The target is a clan AA aspartic protease from Archaea, and the sequence used may be a single domain of it.

Target sequence: MNIVGGWKLDPQLQIFRIPVRISNPETKVTLVKYCIFDTGFTGYFGLDKESISLLNLPKIGRGKGVTVSGLIEYDNYNGIIEIVDQEQKAIIKILNKAIQQDDIKSGEIIPIQEFGIPIIGIKSICQISWVILSEREAIFILK

Starting design, a 77-residue minibinder: MSEEEEEFVKIAREHGERRVKKAKELMNDEEAEVKPFLFYSKDGKILILRVNIFFTNGDVIFLDQEFDIENKKINLS

Modelled complex:
């Protein structure tokens, strides 16, 4: 395993934020945004309403999630999600694990939850090997 | 550039300006920096007008308007 990405803890907020490229799967409009690393977010990815509008992401309906505050319902959108390095080169693409991979491209479309902040959830996090080194105050991706 | 490519650039520029105006409104960020680039794809088959918007919060959006030269097709995003 090799380190292929690494980011420092935000010193004020005491959170990790990871650079993510979000793309409209139909138009290929692309947004790069630093997103909160949060194993407590149940889905794949949450995104603020303004970013969804900027990207013009296609809406797919309503979903359900579990938060520390209980069950919620939310609007879902389709997108393509990649974690990128400092030069915006893709490190890893997040896959939709609920879809059988008969055709290689259908699994790349991720349900994105409308959420007040940009957030990477457990279904995305668990596709990647991470190391948190407290002495460096940093999180790293291993491949 | 051909007449068709010049027409694409006109259409794509007008569309890009509308997208930039909307993006600044959505992000409440009139000071966002806008950088347009016009270039051909590596194989020369697509003419691209790329508009990059650098928001003051550090977000970046990439808007590509494309002209497929062989098929004479305009793709606006």
């Amino acid at each position: 395993m090799n380190i292929v990405g690494g980011w420092k803890l935000d010193p004020q907020l005491q959170i990790f934020r990871i650079p993510v490229r979000i793309s409209n799967p139909e138009t290929k409009v692309t947004l790069v945004k630093y997103c909160i690393f949060d194993t407590g977010f149940t889905g794949y990815f949450g995104l603020d309403k303004e970013s969804i509008s900027l990207l013009n992401l296609p809406k797919i309906g309503r979903g359900k999630g579990v938060t520390v505050s209980g069950l919620i319902e939310y609007d879902n959108y389709n997108g393509i999600i990649e974690i990128v390095d400092q030069e915006q080169k893709a490190i890893i693409k997040i896959l939709n694990k609920a879809i059988q991979q008969d055709d290689i491209k259908s699994g790349e479309i991720i349900p994105i939850q409308e959420f007040g902040i940009p957030i990477i959830g457990i279904k995305s996090i668990c596709q990647i090997s991470w190391v948190i080194l407290s002495e460096r105050e940093a999180i790293f991706i291993l491949k | 550039m051909s007449e068709e490519e010049e027409e694409f650039v006109k259409i794509a520029r007008e569309h890009g300006e509308r997208r930039v105006k909307k993006a600044k409104e959505l992000m409440n960020d009139e000071e966002a920096e806008v950088k347009p680039f016009l270039f051909y794809s590596k194989d020369g088959k697509i003419l691209i007008l790329r508009v990059n918007i650098f928001f003051t919060n550090g977000d970046v959006i990439f808007l590509d308007q494309e002209f497929d030269i062989e098929n004479k097709k305009i793709n606006l995003s």

The site on the target consists of a strand running from V29 to Y34, the helical residues E50, S53, L54 and L55, and the loop residues T27 and Q88. Every structure and every effect on binding described here is a computational prediction, not a measurement. Each trial is built on and compared with the reference, the best design so far, which at first is the starting design.

## Trial 1: F55→I

With F55→I in the binder's second strand, the design is expected to be a weaker binder. The edit trades an aromatic ring for a smaller, β-branched side chain. Neither version can be placed reliably on the target, so no contact explains the difference. F55 stays.

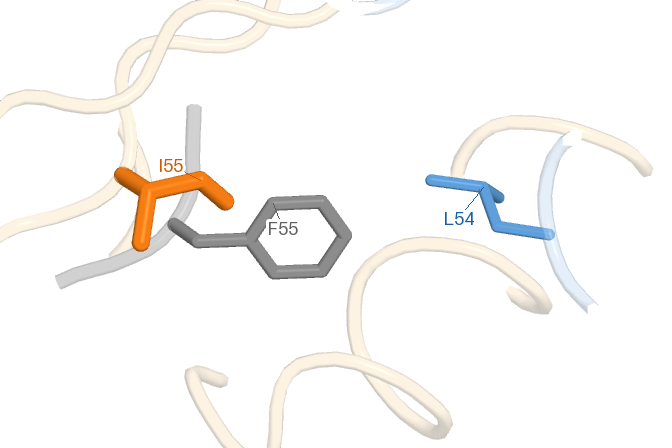
Binder edit F55→I near target L54, with the old side chain in gray, the new one in orange and the target in blue. The close-ups each come from a single predicted structure, whose polar contacts are dashed; the discussion ignores those that don't recur across predictions.

## Trial 2: R19→T and V60→I

Combining R19→T in the binder's first helix with V60→I in its third strand is expected to give a weaker binder. The helix loses a long, positive side chain and the strand gains a little bulk. With the binding mode uncertain before and after, the cause is unclear, and both edits are dropped.

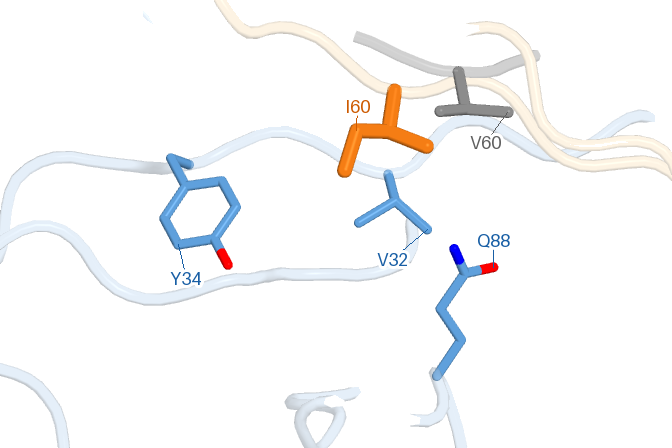
Binder edit V60→I with target V32, Y34 and Q88.

## Trial 3: R19→E and L63→I

The variant carrying R19→E and L63→I is expected to be a weaker binder. One edit reverses a charge on the binder's helix, and the other moves a branch point closer to the backbone of its third strand. There is no dependable complex to interpret, and the starting design remains the reference.

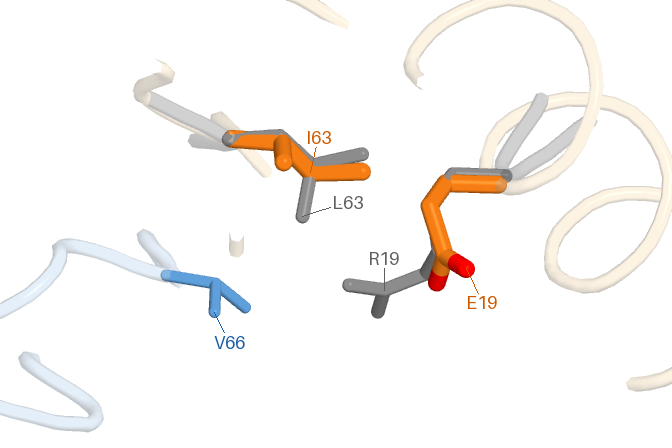
Binder edits L63→I and R19→E with target V66, the old binder superimposed on the new pose.

## Trial 4: V60→D

V60→D is expected to make a weaker binder. Aspartate is charged and generally suits a strand less well than valine, so it may unsettle the binder's third strand. That is an inference from chemistry alone, since neither design docks convincingly. V60 is retained.

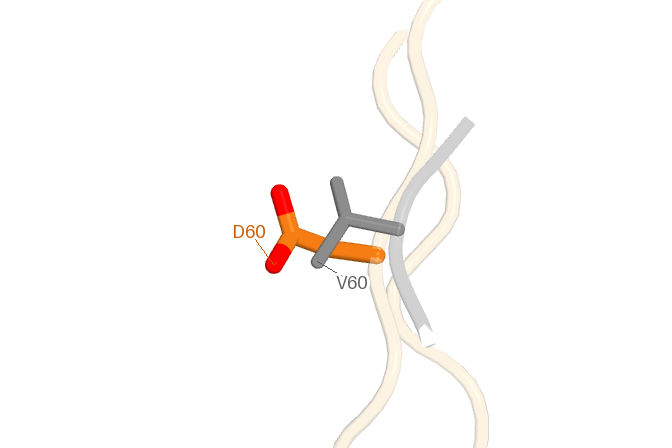
Binder edit V60→D, the old binder superimposed on the new pose, with no target residue near enough to draw.

## Trial 5: L26→I

With L26→I in the binder's first helix, the design is expected to be a stronger binder. Where the leucine version has no reliable placement, I26 rests against E50, S53 and L54 on the target helix. The two side chains are equal in size and both nonpolar, so shape is the likely difference: isoleucine may fit better against target L54 and the carbon atoms of its polar neighbours. This variant becomes the reference.

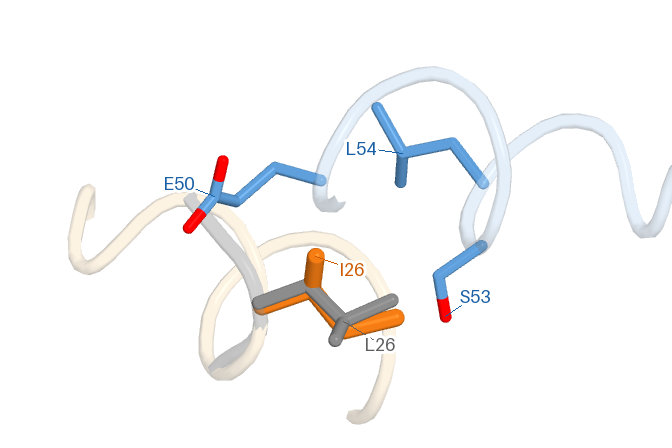
Binder edit L26→I with target E50, S53 and L54.

## Trial 6: I61→L and S77→W

Together, I61→L in the third strand and S77→W at the binder's C-terminus are expected to give a much stronger binder. I61 lies against target V29 and L54, whereas L61 meets L31 and L54, still spanning the target's strand and helix. S77 only grazes target T27 and V29, while the large W77 ring leans on T27.

A better hydrophobic fit at 61 and more buried surface at 77 are both plausible, and this trial cannot divide the credit. Both edits enter the reference.

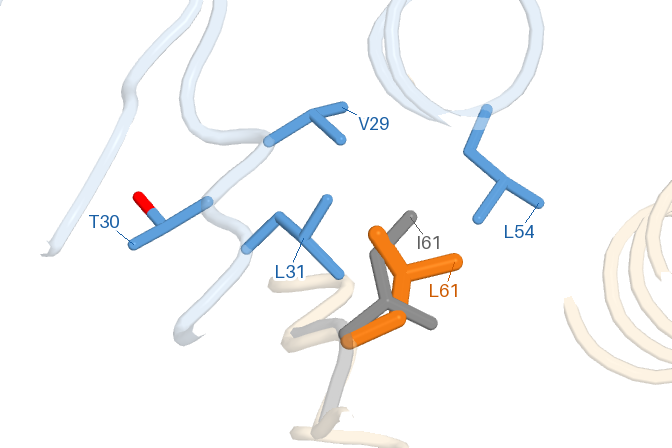
Binder edit I61→L with target V29, T30, L31 and L54.

## Trial 7: A23→I and L61→I

The design with A23→I and L61→I is expected to be a much weaker binder. In the reference, A23 on the binder's helix brushes target L54, and L61 sits against target L31 and L54. The variant no longer has a dependable binding mode. Crowding at 23, loss of leucine's shape at 61, or both could be responsible. Neither edit is kept.

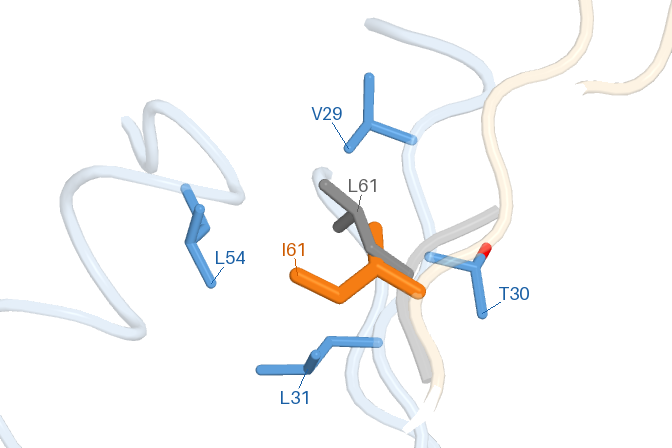
Binder edit L61→I with target V29, T30, L31 and L54, the variant superimposed on the earlier design's pose.

## Trial 8: N52→K and W77→P

A stronger binder is expected from N52→K with W77→P. Position 52, in the binder's second strand, has no consistent target contact as either asparagine or lysine. At the terminus, contact moves from target T27 with tryptophan to target V29 with proline. A compact, rigid ring may suit that nonpolar valine, although an indirect contribution from K52 cannot be excluded. Both edits are carried forward.

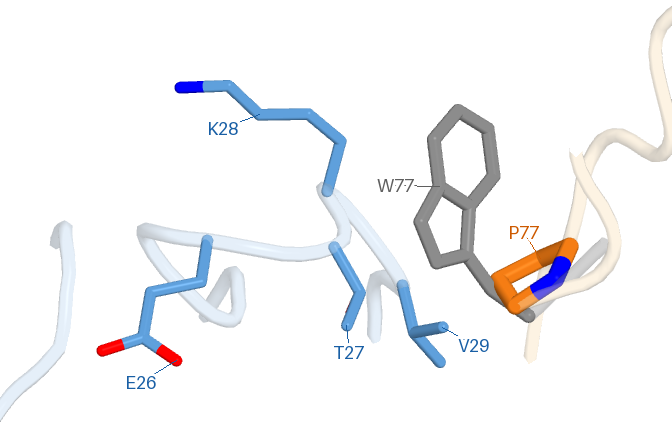
Binder edit W77→P with target E26, T27, K28 and V29.

## Trial 9: I26→Q

After I26→Q, the design is expected to be a weaker binder. I26 covers target E50, S53 and L54, but Q26 keeps only L54. Binder F55 also loses its contact with target L54, while binder F62 gains one with target Q88. A flexible, polar side chain seems to seat the two helices less well than isoleucine does. The reference keeps I26.

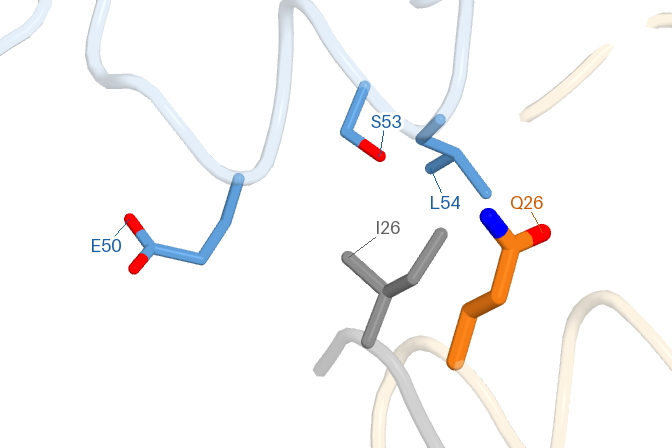
Binder edit I26→Q with target E50, S53 and L54.

## Trial 10: F62→T and D68→G

Pairing F62→T with D68→G, both in the binder's third strand, is expected to give a much weaker binder. T62 preserves the backbone hydrogen bond to target T30 but lacks the ring's contacts with T30 and V32, and binder P77 comes away from target V29. Position 68 has no lasting contact with the target in either form.

Glycine can loosen a strand, so the cost could arise within the binder's own fold, but this pair alone does not show which edit matters. The reference is unchanged.

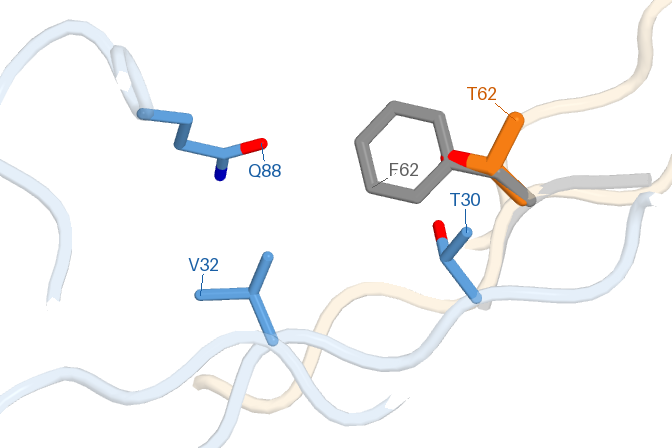
Binder edit F62→T with target T30, V32 and Q88.

## Trial 11: R19→K and A23→V

With R19→K and A23→V in the binder's first helix, the design is expected to be a much weaker binder. R19 lightly touches target V29 and L54, and A23 grazes L54, whereas neither replacement holds a contact. More strikingly, the unedited binder I26 loses target E50, S53 and L54 altogether. Binder K52 gains a hydrogen bond to target Q88 and binder F62 settles against it, without making up the difference.

A bulkier residue at 23 may hold the helix away from the target, though the edit at 19 could contribute. Both are discarded.

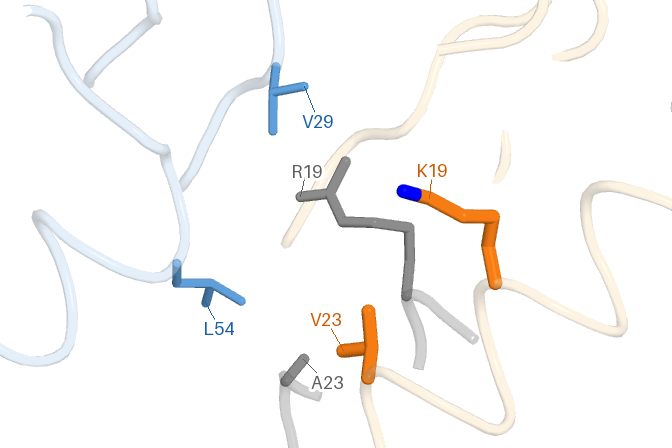
Binder edits R19→K and A23→V with target V29 and L54.

## Trial 12: I26→M and P77→L

I26→M with P77→L is expected to yield a weaker binder. M26 retains target L54 but gives up E50 and S53, and L77 contacts target T27 in place of V29. Binder F55 parts from target L54, while binder K52 and F62 again engage target Q88.

Methionine shows the same losses as glutamine at 26, suggesting that hydrophobicity alone does not replace isoleucine's shape. The terminal edit may share the cost, and neither is adopted.

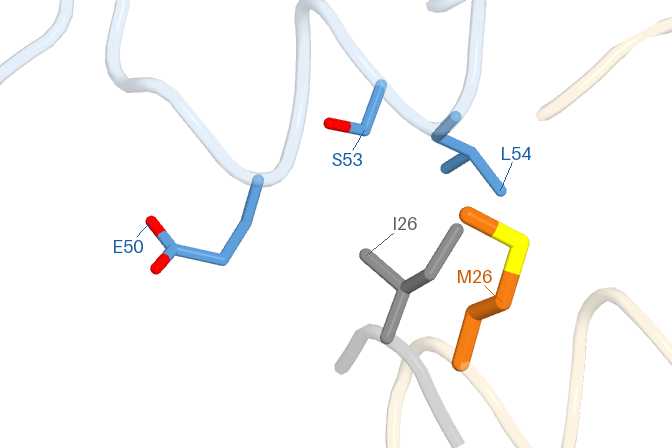
Binder edit I26→M with target E50, S53 and L54.

## Trial 13: I26→N and L61→I

A much weaker binder is expected from I26→N with L61→I. The short, polar N26 holds none of isoleucine's contacts on the target helix. L61, which in this reference reaches target V29, L31 and L54, gives way to an isoleucine that meets only L54. The binder shifts position, with its M27 and F55 leaving target L54 and its P77 leaving target V29. Altering both positions probably disrupts the shared hydrophobic cluster, and the reference stands.

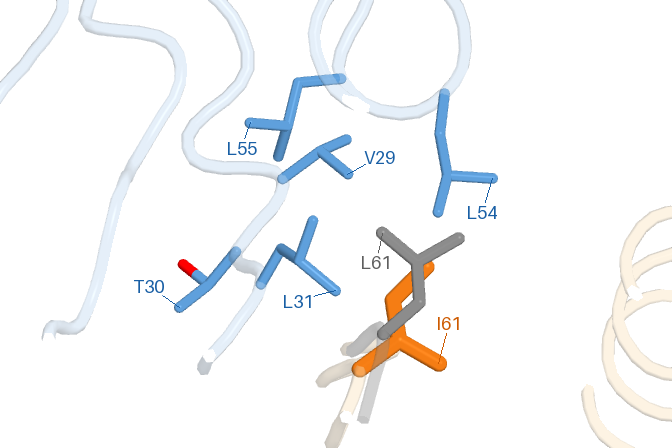
Binder edit L61→I with target V29, T30, L31, L54 and L55.

## Trial 14: A23→L and L61→M

The variant with A23→L and L61→M is expected to be a weaker binder. L23, despite its size, only skims target L54, as alanine does. M61 keeps target L54 but loses V29 and L31, and binder I26 lifts off the target helix. Binder K52 forms new hydrogen bonds to target Q88 and the E87 backbone, and binder F62 meets target R21.

As in trial 11, a larger residue at 23 accompanies the loss of the I26 contacts, which hints at crowding without isolating it. Both edits are left behind.

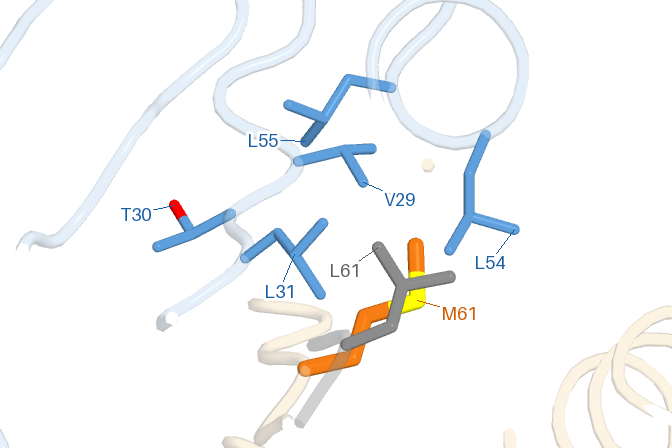
Binder edit L61→M with target V29, T30, L31, L54 and L55.

## Trial 15: N75→K

With N75→K in the binder's fourth strand, the design is expected to bind about as well as the reference. N75 has no persistent target contact, and K75 just reaches target E26 and T27. Lysine could in principle pair with that glutamate, but so slight an encounter probably adds little. N75 stays.

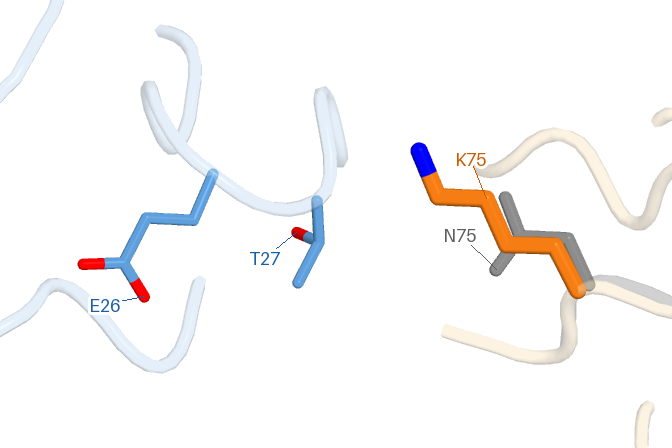
Binder edit N75→K with target E26 and T27.

## Trial 16: F62→T

On its own, F62→T is expected to make a stronger binder. The backbone hydrogen bond to target T30 survives, the ring's contacts with T30 and V32 disappear, and binder P77 now rests on target T27 as well as V29. Threonine favors strands and may support the backbone pairing without needing aromatic bulk.

Because trial 10 uses the same reference, its large loss points to D68→G, at least in combination with T62. This variant becomes the reference.

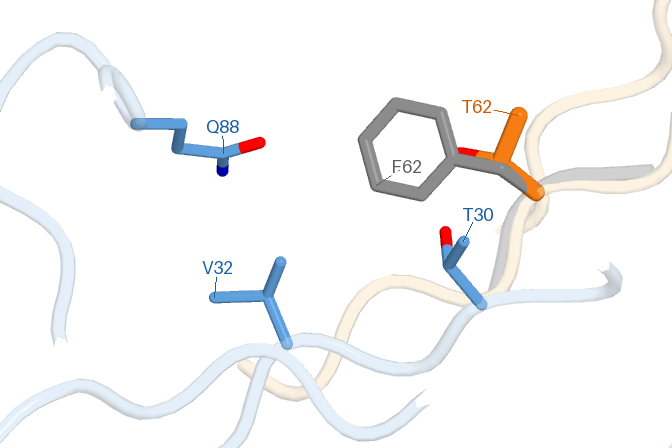
Binder edit F62→T with target T30, V32 and Q88.

## Trial 17: R19→K and L61→R

R19→K together with L61→R is expected to produce a much weaker binder. In the reference, R19 hydrogen-bonds to the backbone of target L54, and L61 nestles among target V29, L31 and L54. The variant cannot be placed with confidence. Putting a charge into that nonpolar patch is a likely cause, although losing the arginine at 19 may also matter. Neither edit is kept.

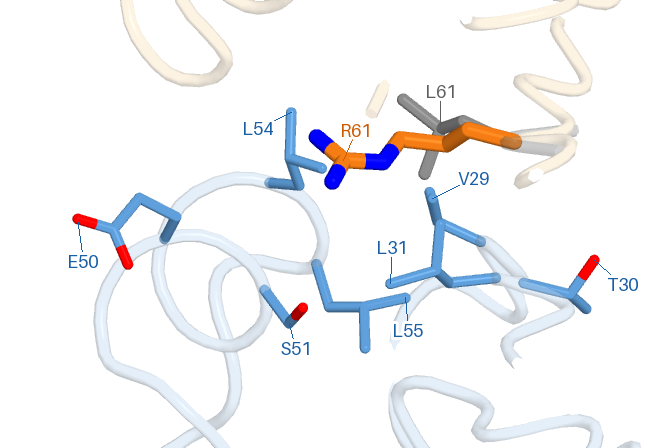
Binder edit L61→R with target V29, T30, L31, E50, S51, L54 and L55, the variant superimposed on the earlier design's pose.

## The best design

The best design overall comes from trial 16 and differs from the start by L26→I, N52→K, I61→L, F62→T and S77→P. It is expected to be a much stronger binder than the starting design, and its interface is predicted with confidence.

Final sequence: MSEEEEEFVKIAREHGERRVKKAKEIMNDEEAEVKPFLFYSKDGKILILRVKIFFTNGDVLTLDQEFDIENKKINLP

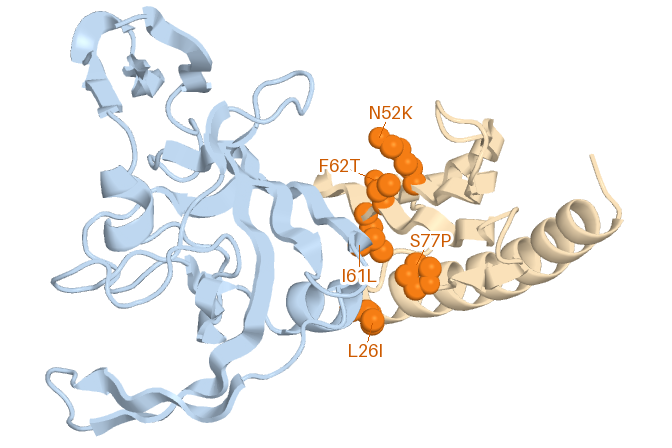
The whole final complex, with the target in pale blue, the binder in pale orange and the side chains that differ from the start as orange spheres.

## What this target wants

The predictions favor a binder that pairs with the target's strand and surrounds target L54 with nonpolar side chains. The pairing runs through backbone hydrogen bonds from binder V60 to target V32 and from binder T62 to target T30, flanked by a salt bridge between binder D59 and target K33. Strand-forming residues appear to suit this edge: valine is preferred to aspartate at 60, and threonine to phenylalanine at 62.

Binder I26 and L61 appear central to the hydrophobic packing. Isoleucine at 26 covers target E50, S53 and L54, and is favored over leucine and glutamine in single edits. Leucine at 61 bridges target V29, L31 and L54, and every variant replacing it fares worse, though always alongside a second edit. Binder M27 and F55 add to the cluster on target L54, and binder R19 bonds to its backbone. Binder L63 lies against target V29, and the compact P77 meets target T27 and V29.

The predictions argue against polar or long, flexible side chains at binder position 26 and against glycine at 68. Less certainly, since the evidence comes from paired edits, they disfavor charge at 61, enlarging A23 and replacing R19. New contacts with target Q88 appear only in variants expected to bind more weakly, and look like a poor exchange for the packing around target L54.